Researcher: How does a nanobody grip a mostly helical surface where hydrophobic side chains lie among charged and polar ones? Covering the former risks stripping water from the latter. The site is on the 3'-5' exonuclease domain of human exosome complex component 10.

Target sequence: HFISSLDELVELNEKLLNCQEFAVDLEHHSYRSFLGLTCLMQISTRTEDFIIDTLELRSDMYILNESLTDPAIVKVFHGADSDIEWLQKDFGLYVVNMFDTHQAARLLNLGRHSLDHLLKLYCNVDSNKQYQLADWRIRPLPEEMLSYARDDTHYLLYIYDKMRLEM

Starting nanobody: EVQLVESGGGLVQPGGSLTLSCAASGFTFSLNSMAWYRQAPGKKRELVAYITKDGIAFYMDSVKGRFTISRDNAKNSVYLQMNSLRAEDTAVYYCAKRRSGGRTYDGVVEIYWGQGTLVTVSS

The two are predicted to dock like this:
Amino acid sequence: HFISSLDELVELNEKLLNCQEFAVDLEHHSYRSFLGLTCLMQISTRTEDFIIDTLELRSDMYILNESLTDPAIVKVFHGADSDIEWLQKDFGLYVVNMFDTHQAARLLNLGRHSLDHLLKLYCNVDSNKQYQLADWRIRPLPEEMLSYARDDTHYLLYIYDKMRLEM
Amino acid sequence: EVQLVESGGGLVQPGGSLTLSCAASGFTFSLNSMAWYRQAPGKKRELVAYITKDGIAFYMDSVKGRFTISRDNAKNSVYLQMNSLRAEDTAVYYCAKRRSGGRTYDGVVEIYWGQGTLVTVSS
């Protein structure tokens, strides 16, 4: 699902409020900018994947504080330090009750902690890094870039489940 | 029982103003987000404005700067001030309760609607 209107964002937030957990990631553009710019936010529930156009919805993103600050809901990230800073800086969004799979990989002593390692280890998925440094500001986004962005969160809840069983 | 009763609709000339009101009962009003929707003839119902339980407002692009949503928790009421009205604003306007007071077992979100109030913008 591509979210580019207020109505879609309100509907997404209400779905998230009914979740026990959901996965989050961001795509950021820092080229030619001191502070950078968040271009996409990806969210995956147990049943659906969402891509949010944060350029279009910049002034409306604040609504997601209702779900992101809900302590009854786990927010799953991978390597969240920059993501948390960008959420606060760009949108005034705050996260309560976070699980960071990068930190969990360190605690489990896995040797490598990167998302592509965890995808291969737990999901047998080879990640495609082709779009890691792409210009995420472009609109409309090509389907292959949307698929790349979706994969960053799509498997993350499964990784979260597997890591919880080992901890 | 959740009840939402809209009022304040009517006939107004382009450029005019109206204030819509919605009286709510049957739930803890101060803990719920509220919204105004509208439906023009032959079109789908669309979100016009949304207000959080804490009073933070969001608007569809076509009404930004012209419409203001507000709430009064002491009166269990939500309002829509509509200024600079245009012909395309003609619609039945609905008050809605968006957020459930508790989580549902299967994650289904229920939306409660009022009966609507007609706004006609015509010369």

Modeller: It needs shape and polar chemistry to fit together. All structures and binding effects here are computed, not measured. Positions run sequentially along each chain, without antibody numbering, and each variant is compared with the parent sequence, the best design so far.

Researcher: What would you expect from S to A at position 33 in the binder's CDR1, with F to S at 58 and Y to M at 59 in CDR2?

Modeller: Expect weaker binding, likely. Neither design has a reliable pose, so contacts cannot explain the difference. The parent sequence stays.

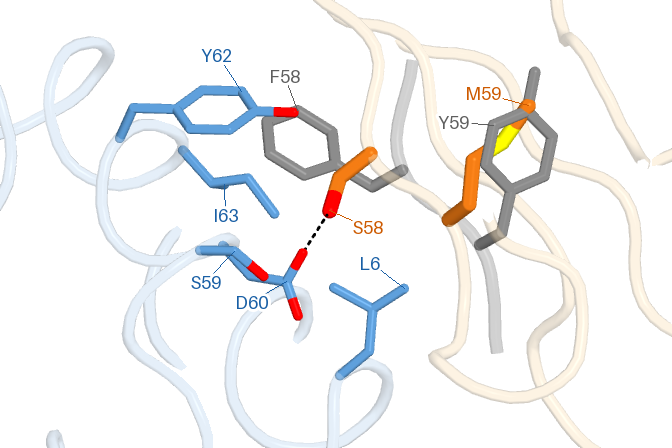
F to S at 58 and Y to M at 59 near target L6, Y62 and I63, with old side chains gray, new ones orange and target residues blue. Throughout, dashed lines are the polar contacts of just the one model drawn; only those that persist from model to model count as bonds in the text.

Researcher: Does K to R at position 53 in CDR2 leave the target bound more firmly?

Modeller: No, less firmly, by prediction. The positive charge survives, but with both placements uncertain, no structural reason emerges. K53 stays.

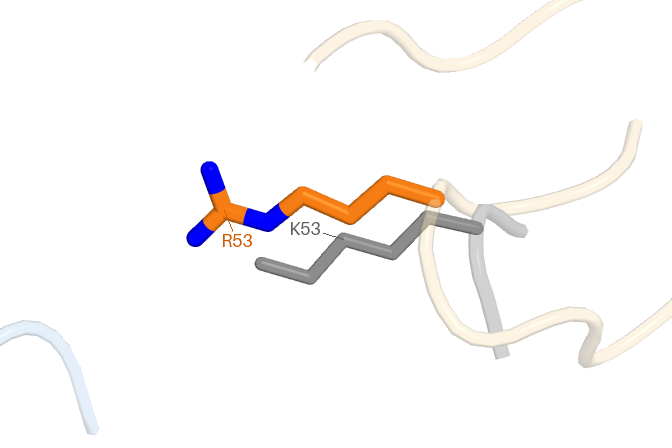
K to R at position 53, with no target residue near enough to draw.

Researcher: What's D to S at position 106 in CDR3 likely to do to binding?

Modeller: Likely nothing, according to the prediction. The serine only grazes target N18, and the parent sequence offers no dependable pose for comparison. The substitution is not adopted.

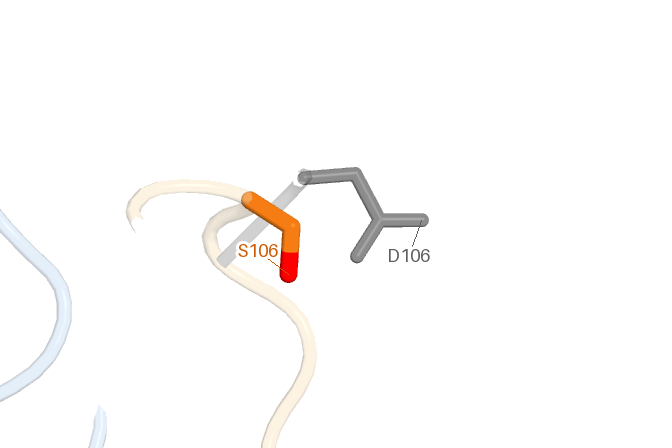
D to S at position 106, with no target residue within drawing range.

Researcher: Explain whether R to Y at position 98 with V to D at 108, both in CDR3, gains or loses affinity.

Modeller: It gains predicted affinity. A defined pose appears, with binder Y98 against target V10 and E14, while binder D108 finds no steady partner. An aromatic ring plausibly suits the valine and the glutamate's carbon stem, though neither substitution is isolated. Both enter the parent sequence.

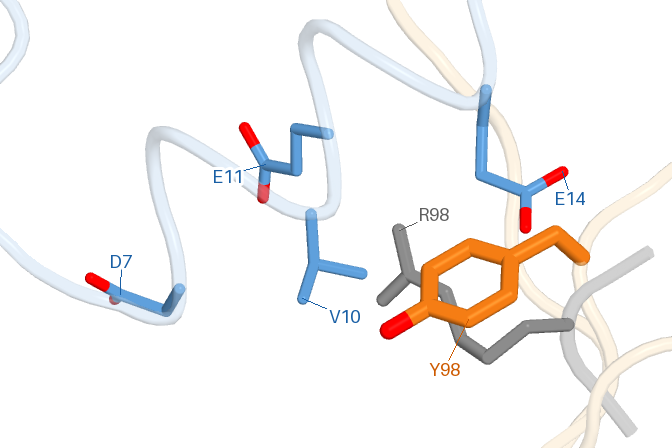
R to Y at position 98, beside target D7, V10, E11 and E14.

Researcher: Would K to R at position 53, Y to F at 98 and R to P at 103 in CDR3 change binding?

Modeller: No, predicted binding is essentially the same. Binder residue 53 keeps its salt bridge to target E66, and F98 covers the same patch as tyrosine, suggesting the hydroxyl is dispensable. Binder R103 brushes target N18, C19 and Q20, whereas proline brushes only Q20. Binder Y105 gains packing against target R46 and T47, but the parent sequence stands.

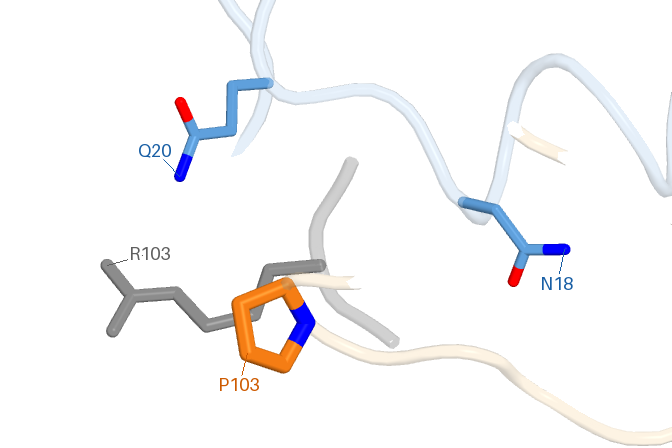
R to P at position 103, beside target N18 and Q20.

Researcher: Is Y to H at position 50 with Y to V at 59, both in CDR2, better, worse or the same?

Modeller: Far worse in the prediction, with no reliable pose left. In the parent sequence, Y50 rests on target V10 and hydrogen-bonds to E14 and E66, while Y59 merely skims target L6. The shorter histidine may fail to span those partners, although the valine could share the blame. Both tyrosines stay.

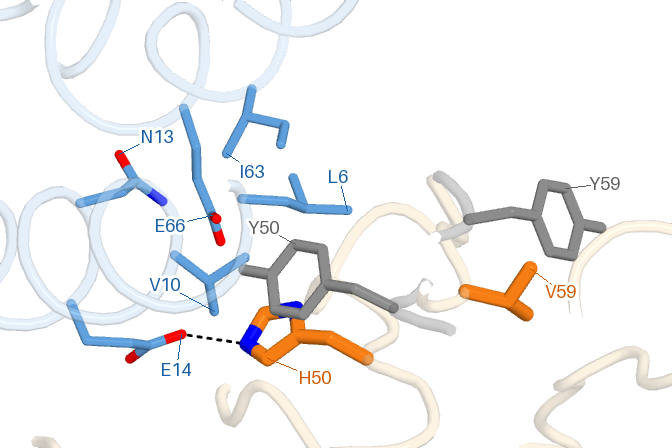
Y to H at 50 and Y to V at 59, with target L6, V10, E14 and E66.

Researcher: What would you expect from D to S at position 106 in the current parent sequence?

Modeller: Expect stronger binding, probably. The aspartate lies against target T47, whereas serine lightly touches K15, T45 and T47. Binder Y105 gains packing on target R46 and T47, and binder R103 gains a hydrogen bond to the target's L17 backbone. A small, neutral residue may let its neighbours settle, but only once the loop is docked, which would fit its earlier lack of effect. S106 is carried forward.

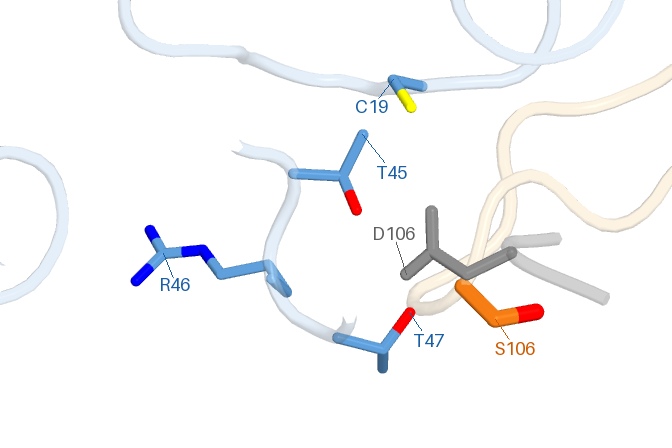
D to S at position 106, beside target C19, T45, R46 and T47.

Researcher: Does Y to R at position 98 with G to I at 107, both in CDR3, hold the target more firmly?

Modeller: No, far less firmly, as modelled. The pose becomes uncertain. Reverting position 98 removes the ring from target V10 and E14, and isoleucine adds bulk where glycine skims target K15, N18 and C19. Either could be responsible, and neither is kept.

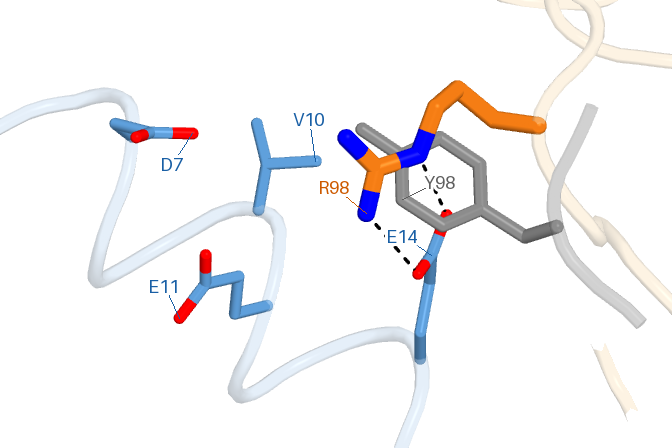
Y to R at position 98, with target D7, V10, E11 and E14.

Researcher: What are Y to Q at position 50, R to M at 103 and G to W at 107 likely to do?

Modeller: Likely diminish predicted binding greatly. No dependable pose remains. Glutamine removes the ring covering target V10 and I63. Methionine cannot reproduce arginine's salt bridge to target D70 or its hydrogen bond to the L17 backbone, and tryptophan may crowd the loop. These possible costs cannot be separated. The parent sequence stays.

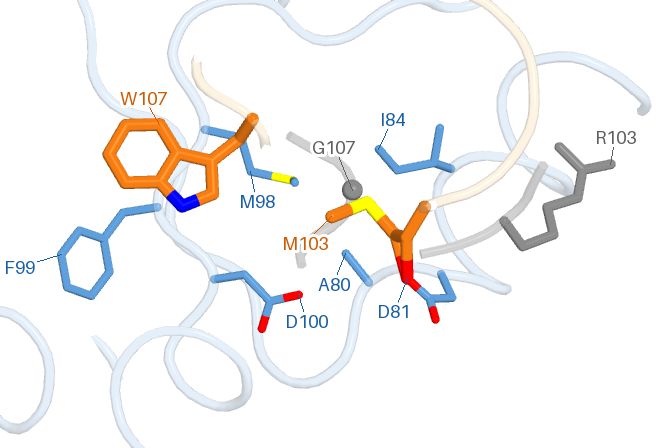
R to M at 103 and G to W at 107, with the old binder overlaid on the new pose near target A80, D81, I84 and F99.

Researcher: Explain whether F to Y at position 58, with R to T at 99 and V to I at 109 in CDR3, gains or loses affinity.

Modeller: It gains computed affinity. Binder Y58 still covers target L6 and I63, trading packing on D60 and Y62 for a hydrogen bond to the I63 backbone. Binder T99 grazes target E14 as well as N18, and I109, like valine, lies against target E14 and K15.

Elsewhere, the backbones of binder G102 and R103 gain hydrogen bonds to target N18. Against that, binder S33 and Y50 lose theirs to target E66, binder D54 comes near that like charge, and R103 leaves target C19. The benefit belongs to the set, and all three substitutions are kept.

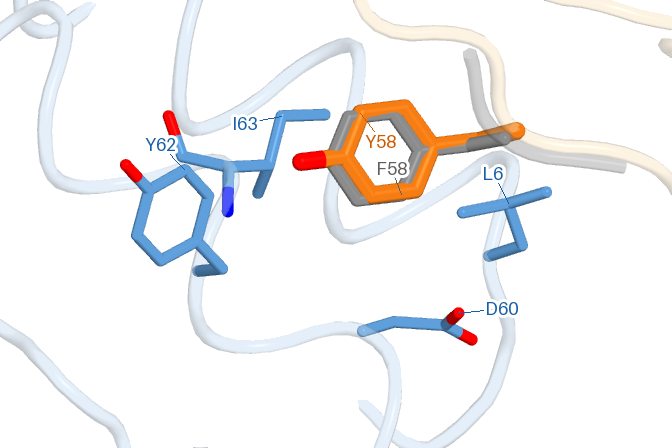
F to Y at position 58, beside target L6, D60, Y62 and I63.

Researcher: Would T to Q at position 52 in CDR2 and G to S at 102 in CDR3 make it bind any differently?

Modeller: Yes, more strongly, by prediction. Threonine simply rests against target E66, while the longer glutamine hydrogen-bonds to E66 and the I63 backbone. Serine keeps glycine's backbone bond to target N18 and adds one through its hydroxyl. Binder K53 now also packs against E66, and binder D54 is no longer close to it. Better polar pairing plausibly explains the joint gain, and both substitutions join the parent sequence.

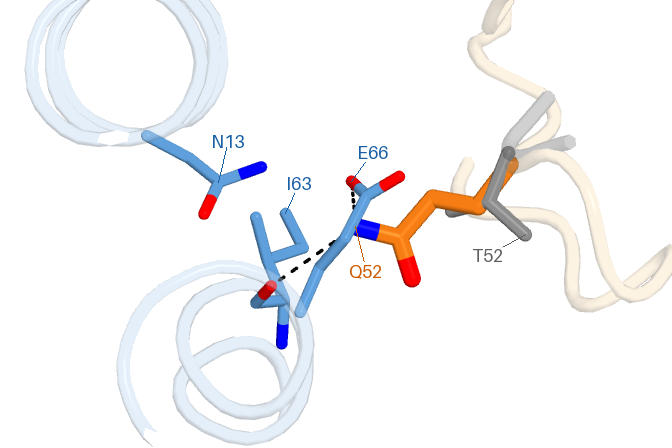
T to Q at position 52, beside target N13, I63 and E66.

Researcher: Is Y to E at position 58 better, worse or the same for binding?

Modeller: Far worse, as computed, and the binder loses its defined placement. This lone substitution replaces a ring covering target L6 and I63 with a carboxylate, which is probably costly to bury against hydrophobic side chains. Y58 stays.

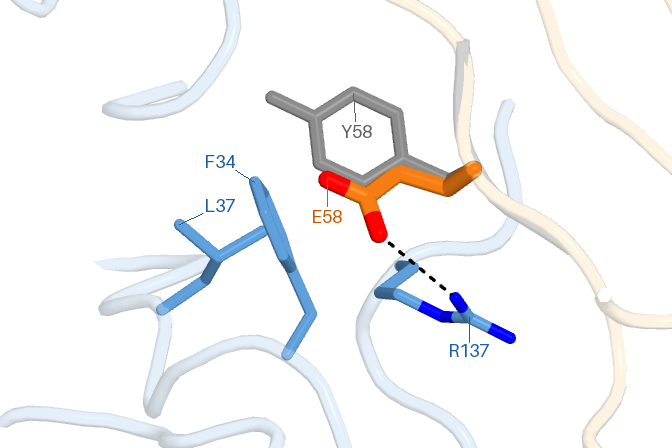
Y to E at position 58, with the old binder overlaid on the new pose near target F34, L37 and R137.

Researcher: What would you expect from R to Y at position 103?

Modeller: Expect roughly unchanged binding. Tyrosine gives up the salt bridge to target D70 and the bond to L17, but hydrogen-bonds to D70 and extends packing to C19, D70 and A72. Binder T104 gains bonds to the target backbone, while binder S102 loses its side-chain bond and Y105 and I109 lose some packing. The exchanges seem to cancel, so R103 stays.

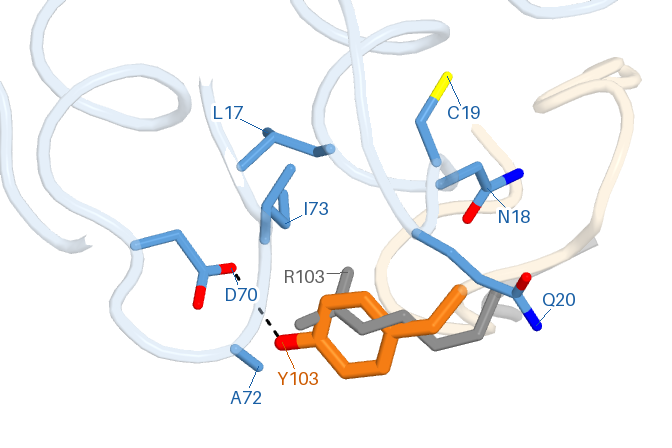
R to Y at position 103, among target L17, N18, C19, D70, A72 and I73.

Researcher: Does G to S at position 101 in CDR3 leave the target bound more firmly?

Modeller: No, about as firmly, in the model. Glycine's backbone hydrogen-bonds to target N18, whereas serine only brushes L17 and N18. Other bonds to N18 and binder K53's salt bridge disappear, perhaps offset by new contacts from binder S33 and Q52 to target E66, and from binder R103 to target C19. G101 stays.

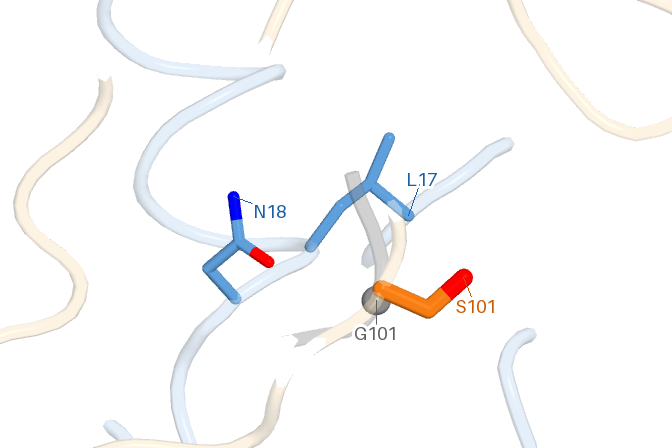
G to S at position 101, beside target L17 and N18.

Researcher: Which design is best overall?

Modeller: The one carrying Q52, Y58, Y98, T99, S102, S106, D108 and I109. It is predicted to bind far better than the start, with a confidently modelled interface.

Final sequence: EVQLVESGGGLVQPGGSLTLSCAASGFTFSLNSMAWYRQAPGKKRELVAYIQKDGIAYYMDSVKGRFTISRDNAKNSVYLQMNSLRAEDTAVYYCAKYTSGSRTYSGDIEIYWGQGTLVTVSS

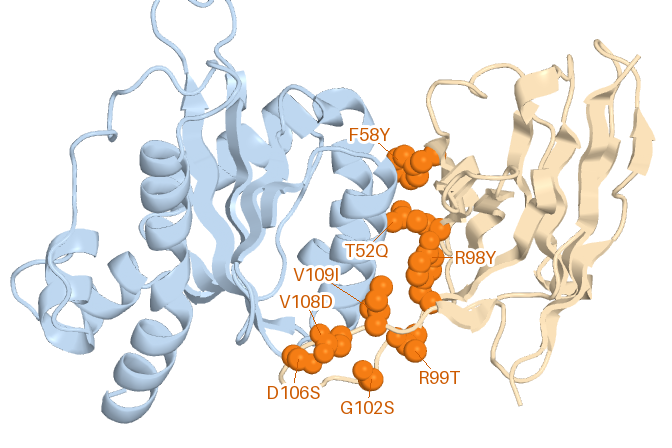
The whole final complex, with the target pale blue, the binder pale orange and side chains that differ from the start as orange spheres.

Researcher: What does this target want from a binder?

Modeller: The predictions favor aromatic rings at binder positions 50, 58 and 98, covering target L6, V10 and I63, with tyrosine or phenylalanine apparently serving at 98. Framework L47 and CDR3 I109 extend the packing. Around that patch they favor polar partners: binder Q52 and a positive charge at 53 for target E66, and the CDR3 backbone plus small hydroxyl side chains at 99 and 102 for target N18. Position 103 can meet target D70 with arginine or tyrosine, and the docked loop prefers serine to aspartate at 106.

Most clearly, avoid an acidic residue at 58. Replacing Y50, restoring arginine at 98 and adding bulk at 107 also look risky, though that evidence comes only from combined substitutions.